The target is subunit G of a bacterial carbon monoxide dehydrogenase.

Its sequence: MQHASRSPMKLSGAYRFDVPRARLWQTLMDTSVVGSCIPGVSAFTPLGGDRYEIELSVRVGIVSGSYKGTLAITDAVEPESYRMTVEGSGARTEIRGSGSLALADDDEGTELSFEGDVQVTGVLARVGQRLMGTVAKSQIDRFFDCLRAKAAEG

The site lies mostly on β-strands, where small residues such as S12, G13, A14 and A102 sit among charged ones such as R16, E111 and E115. Our binder is a nanobody, and both chains are numbered sequentially rather than by an antibody scheme.

The starting design: QVQLVESGGGSAQPGGSLRLSCAVSGSISIILSAGWFRQAPGKQRELVARIKRSSRKINYADSVKGRFTISRDNGWNTVYLQSNSLKPEDSAVYYCNVVSFDFSRRSKEDYWGQGTQVTVSS

Predicted starting complex, target first:
Amino acid sequence: MQHASRSPMKLSGAYRFDVPRARLWQTLMDTSVVGSCIPGVSAFTPLGGDRYEIELSVRVGIVSGSYKGTLAITDAVEPESYRMTVEGSGARTEIRGSGSLALADDDEGTELSFEGDVQVTGVLARVGQRLMGTVAKSQIDRFFDCLRAKAAEG
Amino acid sequence: QVQLVESGGGSAQPGGSLRLSCAVSGSISIILSAGWFRQAPGKQRELVARIKRSSRKINYADSVKGRFTISRDNGWNTVYLQSNSLKPEDSAVYYCNVVSFDFSRRSKEDYWGQGTQVTVSS
Repeated sequence: MQHASRSPMKLSGAYRFDVPRARLWQTLMDTSVVGSCIPGVSAFTPLGGDRYEIELSVRVGIVSGSYKGTLAITDAVEPESYRMTVEGSGARTEIRGSGSLALADDDEGTELSFEGDVQVTGVLARVGQRLMGTVAKSQIDRFFDCLRAKAAEG
Repeated sequence: QVQLVESGGGSAQPGGSLRLSCAVSGSISIILSAGWFRQAPGKQRELVARIKRSSRKINYADSVKGRFTISRDNGWNTVYLQSNSLKPEDSAVYYCNVVSFDFSRRSKEDYWGQGTQVTVSS
């Protein structure tokens, strides 16, 4: 396993949802809904043990391309929080991410918070890490916008 | 370790202005809200102003609406309170507050500064 000698690019965000935590948790754990909200996704396949295979396409500048990887969810405490890791690759570039997600009551709704890190190695490592972090944040924003609509439908 | 350090307090004449600043430092993952509270002698601490990150809502105490403005820099490293048209009733110790989520404890955590005195003379 390669050591991370450079500092990862840190990501964080907070999103308001107008549904209770239990509803949002169920939405987050719904593979069909989650898969439908990942921008550019072509596959989101359960592997068992809260692990998933992801295939997606990104169309953002020099990071454009097809990417394949795995997501693992661990340390889940329903309906409060979980941790996640992502390992993926595309365009001769490797991506490793890790983070945590938490749901807290906020009036009648829910405030979702996340923090995480992304590390890029390979062809785009010198330039790509900050750009990949920016792209990842944009993709995460789009994902949660989609999820907000889906959570409201149920 | 998270630290909040207030500055900008002091003495003012009625009708004057003071700009309070709160420097936020240390390892903090995400700020959910920031605000200012105040406490005058013999009174309970009261909310003056609060800004929430995700909803972008700003709440002011009725007693300061139209006179005080809360703001922050883009990185939430500094939170400000522009206090205009000051009155003797605004005299108090002003405290900066930040609410953050602590992922290792899985809870919201309140952080408080030590306060800065604002004194409005007659």

All structures and effects here are a structural model's predictions, plausible but unverified by experiment. Each variant is built on, and compared with, the best design so far, which we call the template.

True or false: changing I to M at position 30, in CDR1, makes the nanobody bind less tightly than the template?

Result: True, it is predicted to bind less tightly. I30 rests against the target's S12, G13 and A14, whereas the methionine variant cannot be placed reliably. A longer, more flexible side chain may fit poorly against this stretch of strand.

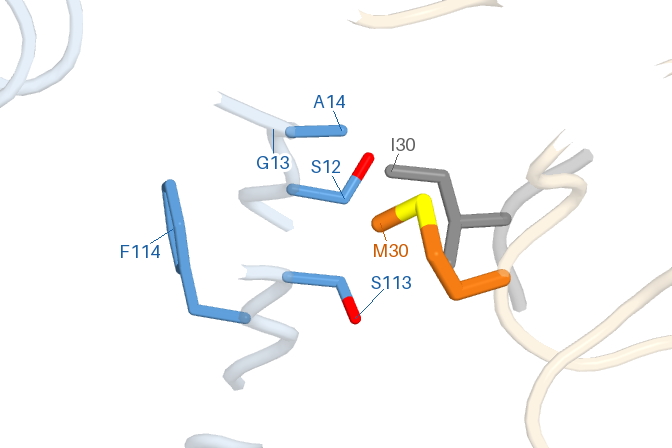
I to M at binder position 30 beside target S12, G13 and A14, with the old side chain gray, the new one orange and target residues blue. Each close-up shows one of several predicted models, with close polar atoms joined by dashes; the discussion ignores those that don't recur across predictions.

What do three edits together do to the interaction: L to Q at position 32, S to N at position 54 and F to Y at position 103?

Result: They loosen it greatly in the prediction. In the template, L32 touches the target's E111, S54 in CDR2 hydrogen-bonds to that same glutamate, and F103 in CDR3 lies across two strands. The variant has no dependable pose, and we cannot single out one edit as the cause.

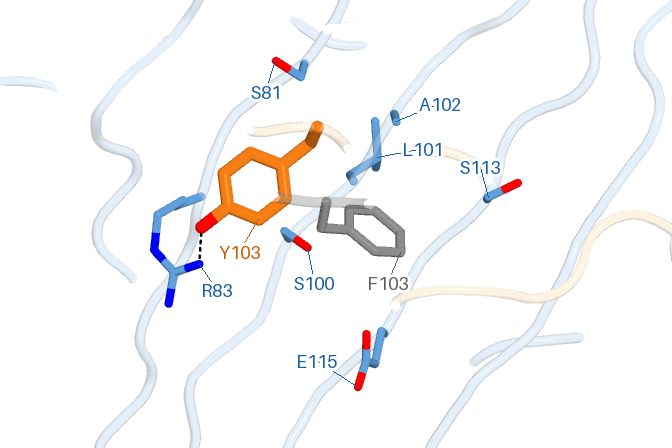
F to Y at binder position 103, with target S100, L101, A102, S113 and E115.

Assume we introduce only F to L at position 103. Is binding predicted to drop?

Result: Yes, it is predicted to drop sharply. The phenylalanine covers target residues S100 to A102 and S113 to E115, and with leucine the model finds no convincing complex. Leucine is also hydrophobic, so the ring's breadth and flatness probably matter.

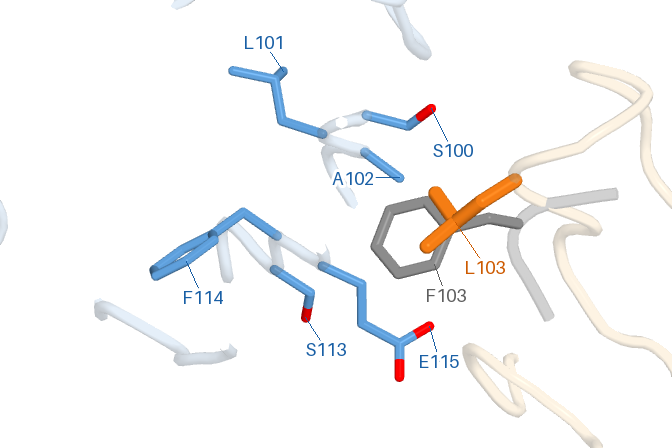
F to L at binder position 103, with target S100 to A102 and S113 to E115.

Claim: the variant with F to R at position 103 is a better binder than the template. Agree or disagree?

Result: Disagree; it is predicted to bind far worse. Arginine might seem a good partner for the target's E115, but no trustworthy pose emerges. A flexible, charged chain is presumably a poor substitute for a ring lying on the sheet.

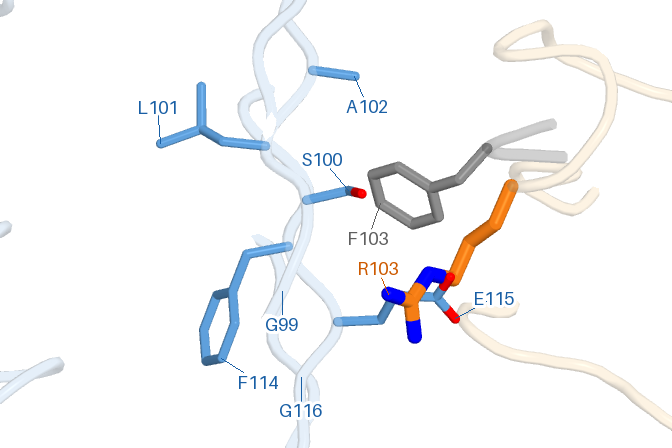
F to R at binder position 103, laid onto the earlier design's pose, near target S100, A102 and E115.

With I to V at position 30, does the nanobody still hold onto the target as well as before?

Result: Yes, and the model has it holding better. Residue 30 trades its contacts with S12, G13 and A14 for one with E115. Meanwhile the binder's R53 gains hydrogen bonds to S12, including its backbone, and settles against G13. Given the methionine outcome, a compact side chain seems to suit this spot, perhaps by leaving room for R53. V30 joins the template.

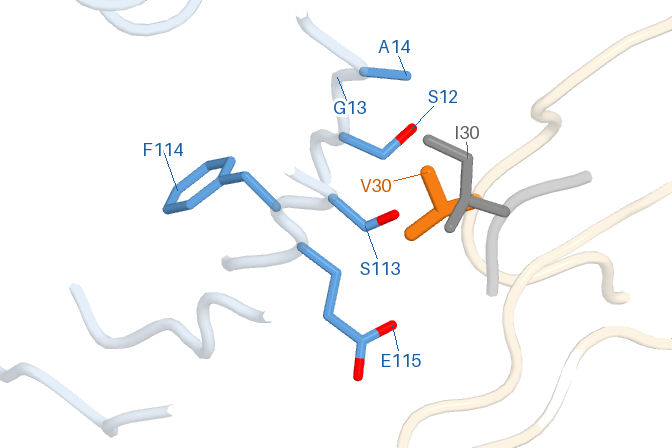
I to V at binder position 30, with target S12, G13, A14 and E115.

How would you characterise the effect on binding of S to P at position 55?

Result: Strongly unfavourable, by prediction. S55 leans on the target's R16, while the proline variant yields no reliable arrangement. Proline removes a backbone NH and restricts the chain, which may distort CDR2 right beside the contacts made by S54.

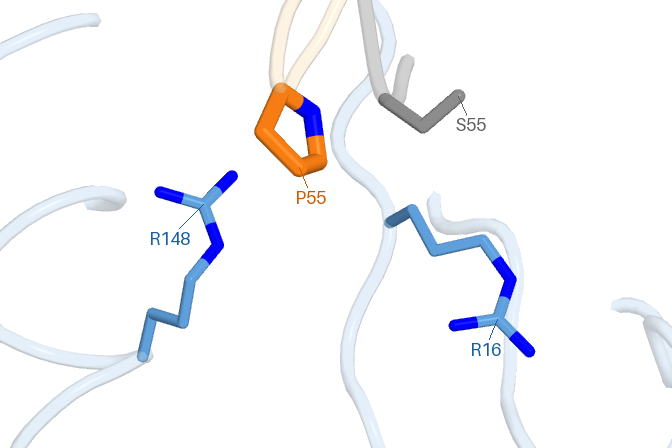
S to P at binder position 55, with target R16 and R148.

True or false: the variant with I to P at position 31 binds less tightly than the template?

Result: False; it is predicted to bind more tightly. I31 only grazes the target's A14, and P31 only grazes S12. Nearby, the binder's L32 picks up contact with E111 as V30 loses contact with E115. With so little direct contact, proline may act by steadying CDR1 in a useful shape. P31 is carried forward.

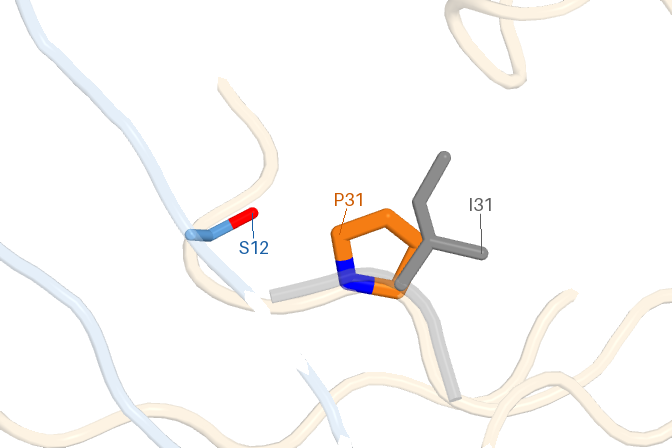
I to P at binder position 31, with target S12.

What does D to S at position 102 do to the interaction?

Result: It loosens the modelled interaction greatly. Neither side chain makes lasting contact with the target, although the binder's L32 loses its hold on E111. The contacts do not explain so large an effect. The aspartate may help shape CDR3 between F101 and F103.

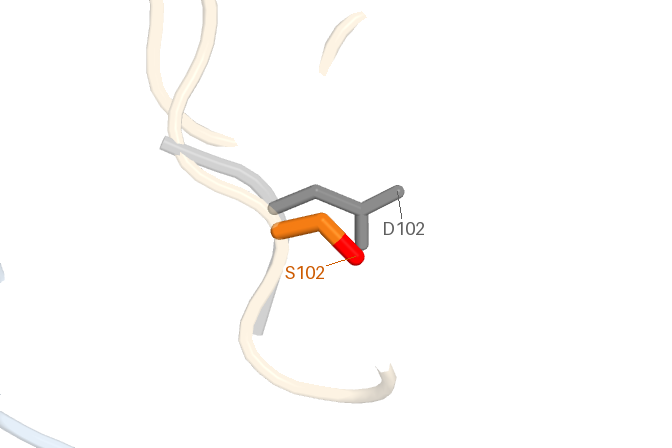
D to S at binder position 102, with no target residue close enough to draw.

Assume S to G at position 100 is introduced. Is binding predicted to drop?

Result: No, it is predicted to stay about level. This CDR3 position has no steady target contact with either residue. Elsewhere, the backbone of the binder's S29 gains a hydrogen bond to S12 and V30 meets E115, while L32 leaves E111, shifts that may cancel out. The template keeps S100.

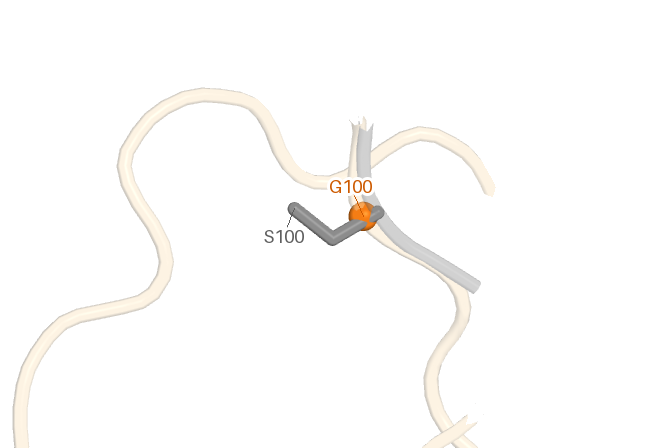
S to G at binder position 100, with no target residue close enough to draw.

Claim: F to T at position 103 makes a better binder. Agree or disagree?

Result: Disagree; computed binding is far worse, and the pose becomes uncertain. Small, polar threonine is unlikely to span the two target strands that phenylalanine covers. Aliphatic, charged and polar replacements have now each fared badly, which points to a need for the ring.

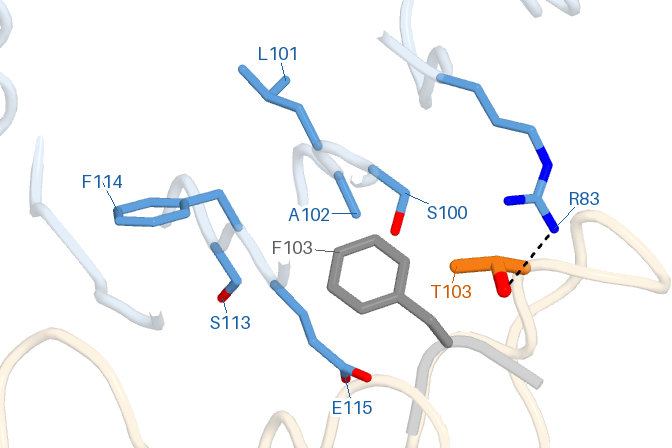
F to T at binder position 103, with target S100 to A102 and S113 to E115.

Does the variant with V to I at position 99 hold onto the target as well as before?

Result: Yes, about as well in the model. Neither residue engages the target steadily, and one extra carbon on a branched hydrophobic side chain appears to matter little here. V99 stays.

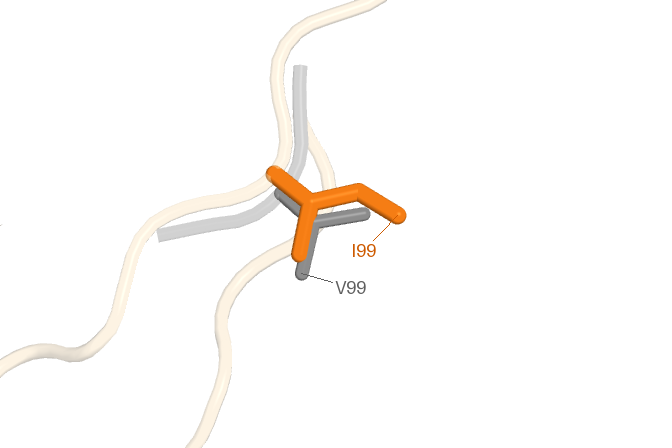
V to I at binder position 99, with no target residue close enough to draw.

How would you characterise S to T at position 55?

Result: Favourable: predicted binding improves. In the current template S55 just brushes the target's R16, whereas T55 packs against it. Threonine adds a methyl group that can plausibly rest on the arginine's long side chain, while keeping the hydroxyl and the backbone NH that proline lacks. T55 enters the template.

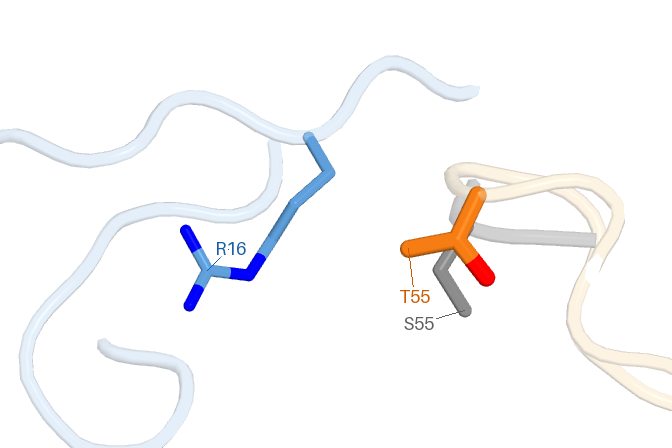
S to T at binder position 55, with target R16.

True or false: combining V to L at position 30, L to H at position 32 and S to D at position 54 gives looser binding than the template?

Result: True, and the predicted loss is large. In the template, V30 touches the target's S12, L32 touches E111, and S54 hydrogen-bonds to E111 and pairs backbone to backbone with R16. The variant cannot be positioned with confidence. Extra bulk at 30, polarity at 32 or negative charge at 54 could each contribute.

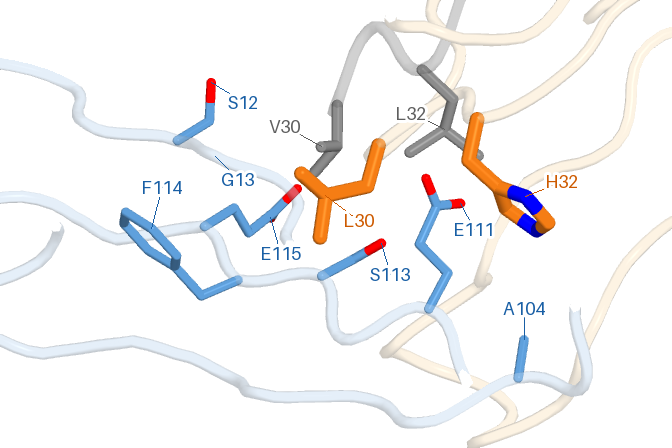
V to L at binder position 30 and L to H at position 32, with target S12, G13, E111 and E115.

What happens to the interaction with S to R at position 29, K to R at position 108 and D to E at position 110?

Result: It is predicted to tighten. S29 offers only a hydrogen bond to the target's E115. R29 forms a salt bridge with it, hydrogen-bonds to the backbones of L11 and G116, and bonds to S12 through its own backbone. It also lies against K10, despite their like charges. R108 keeps the lysine's salt bridge to E111 and adds a hydrogen bond to the backbone of D105, while position 110 has no steady contact before or after.

Arginine's reach and its several hydrogen-bond donors seem to suit these acidic spots with exposed backbone nearby, but we cannot divide the credit among the edits. All three are kept.

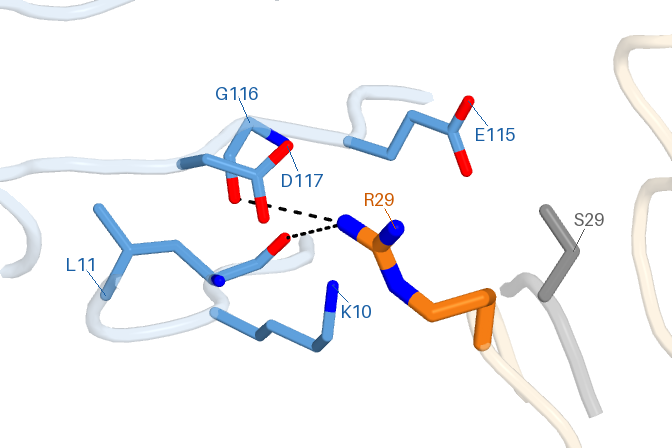
S to R at binder position 29, with target K10, L11, E115 and G116.

Assume S to D at position 54 is introduced alone. Is binding predicted to drop?

Result: Yes, predicted to drop steeply. D54 still sits against the target's A14, Y15 and R16, but the hydrogen bond to E111 and the backbone pairing with R16 are gone, and the binder's V30 loses touch with S12. Aspartate cannot donate a hydrogen bond as serine's hydroxyl does, and probably repels E111. This edit could therefore be enough to explain the earlier triple variant containing it.

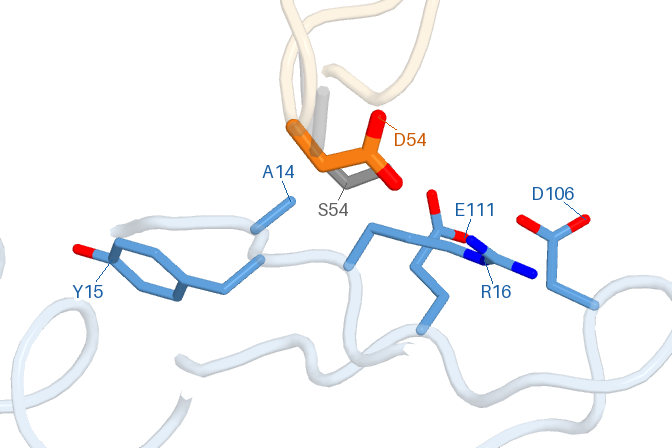
S to D at binder position 54, with target A14, Y15, R16 and E111.

The best design overall carries R29, V30, P31, T55, R108 and E110. It has a confidently modelled interface and is predicted to bind far better than the starting design.

Its sequence: QVQLVESGGGSAQPGGSLRLSCAVSGSIRVPLSAGWFRQAPGKQRELVARIKRSTRKINYADSVKGRFTISRDNGWNTVYLQSNSLKPEDSAVYYCNVVSFDFSRRSREEYWGQGTQVTVSS

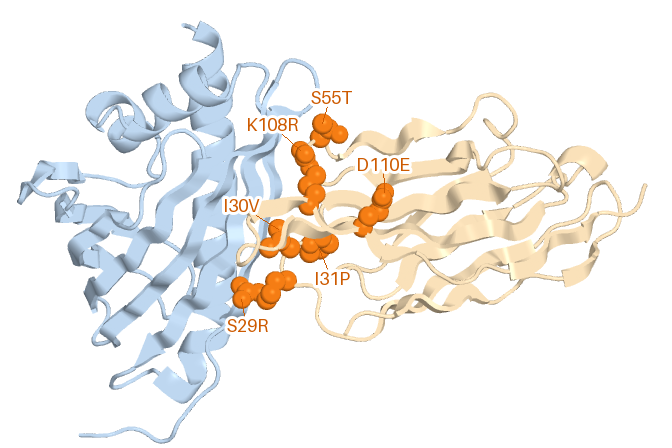
The whole final complex, with the target pale blue, the binder pale orange and side chains that differ from the start as orange spheres.

So what does this target want from a binder? The predictions favour a flat aromatic ring at binder position 103, lying across the target's S100 to A102 and S113 to E115, with F101 alongside. In CDR2 they favour a small hydrogen-bond donor at 54 for E111, threonine at 55 against R16, and R53 reaching S12. In CDR1 they favour compact valine at 30 and proline at 31. Positive side chains meet the target's acids in the final model: R29 with E115, K52 with D106, R56 with D145 and R108 with E111.

The predictions argue against leucine, arginine or threonine at 103, methionine at 30, negative charge at 54 and proline at 55. They also favour keeping the binder's D102, even though it makes no steady contact with the target.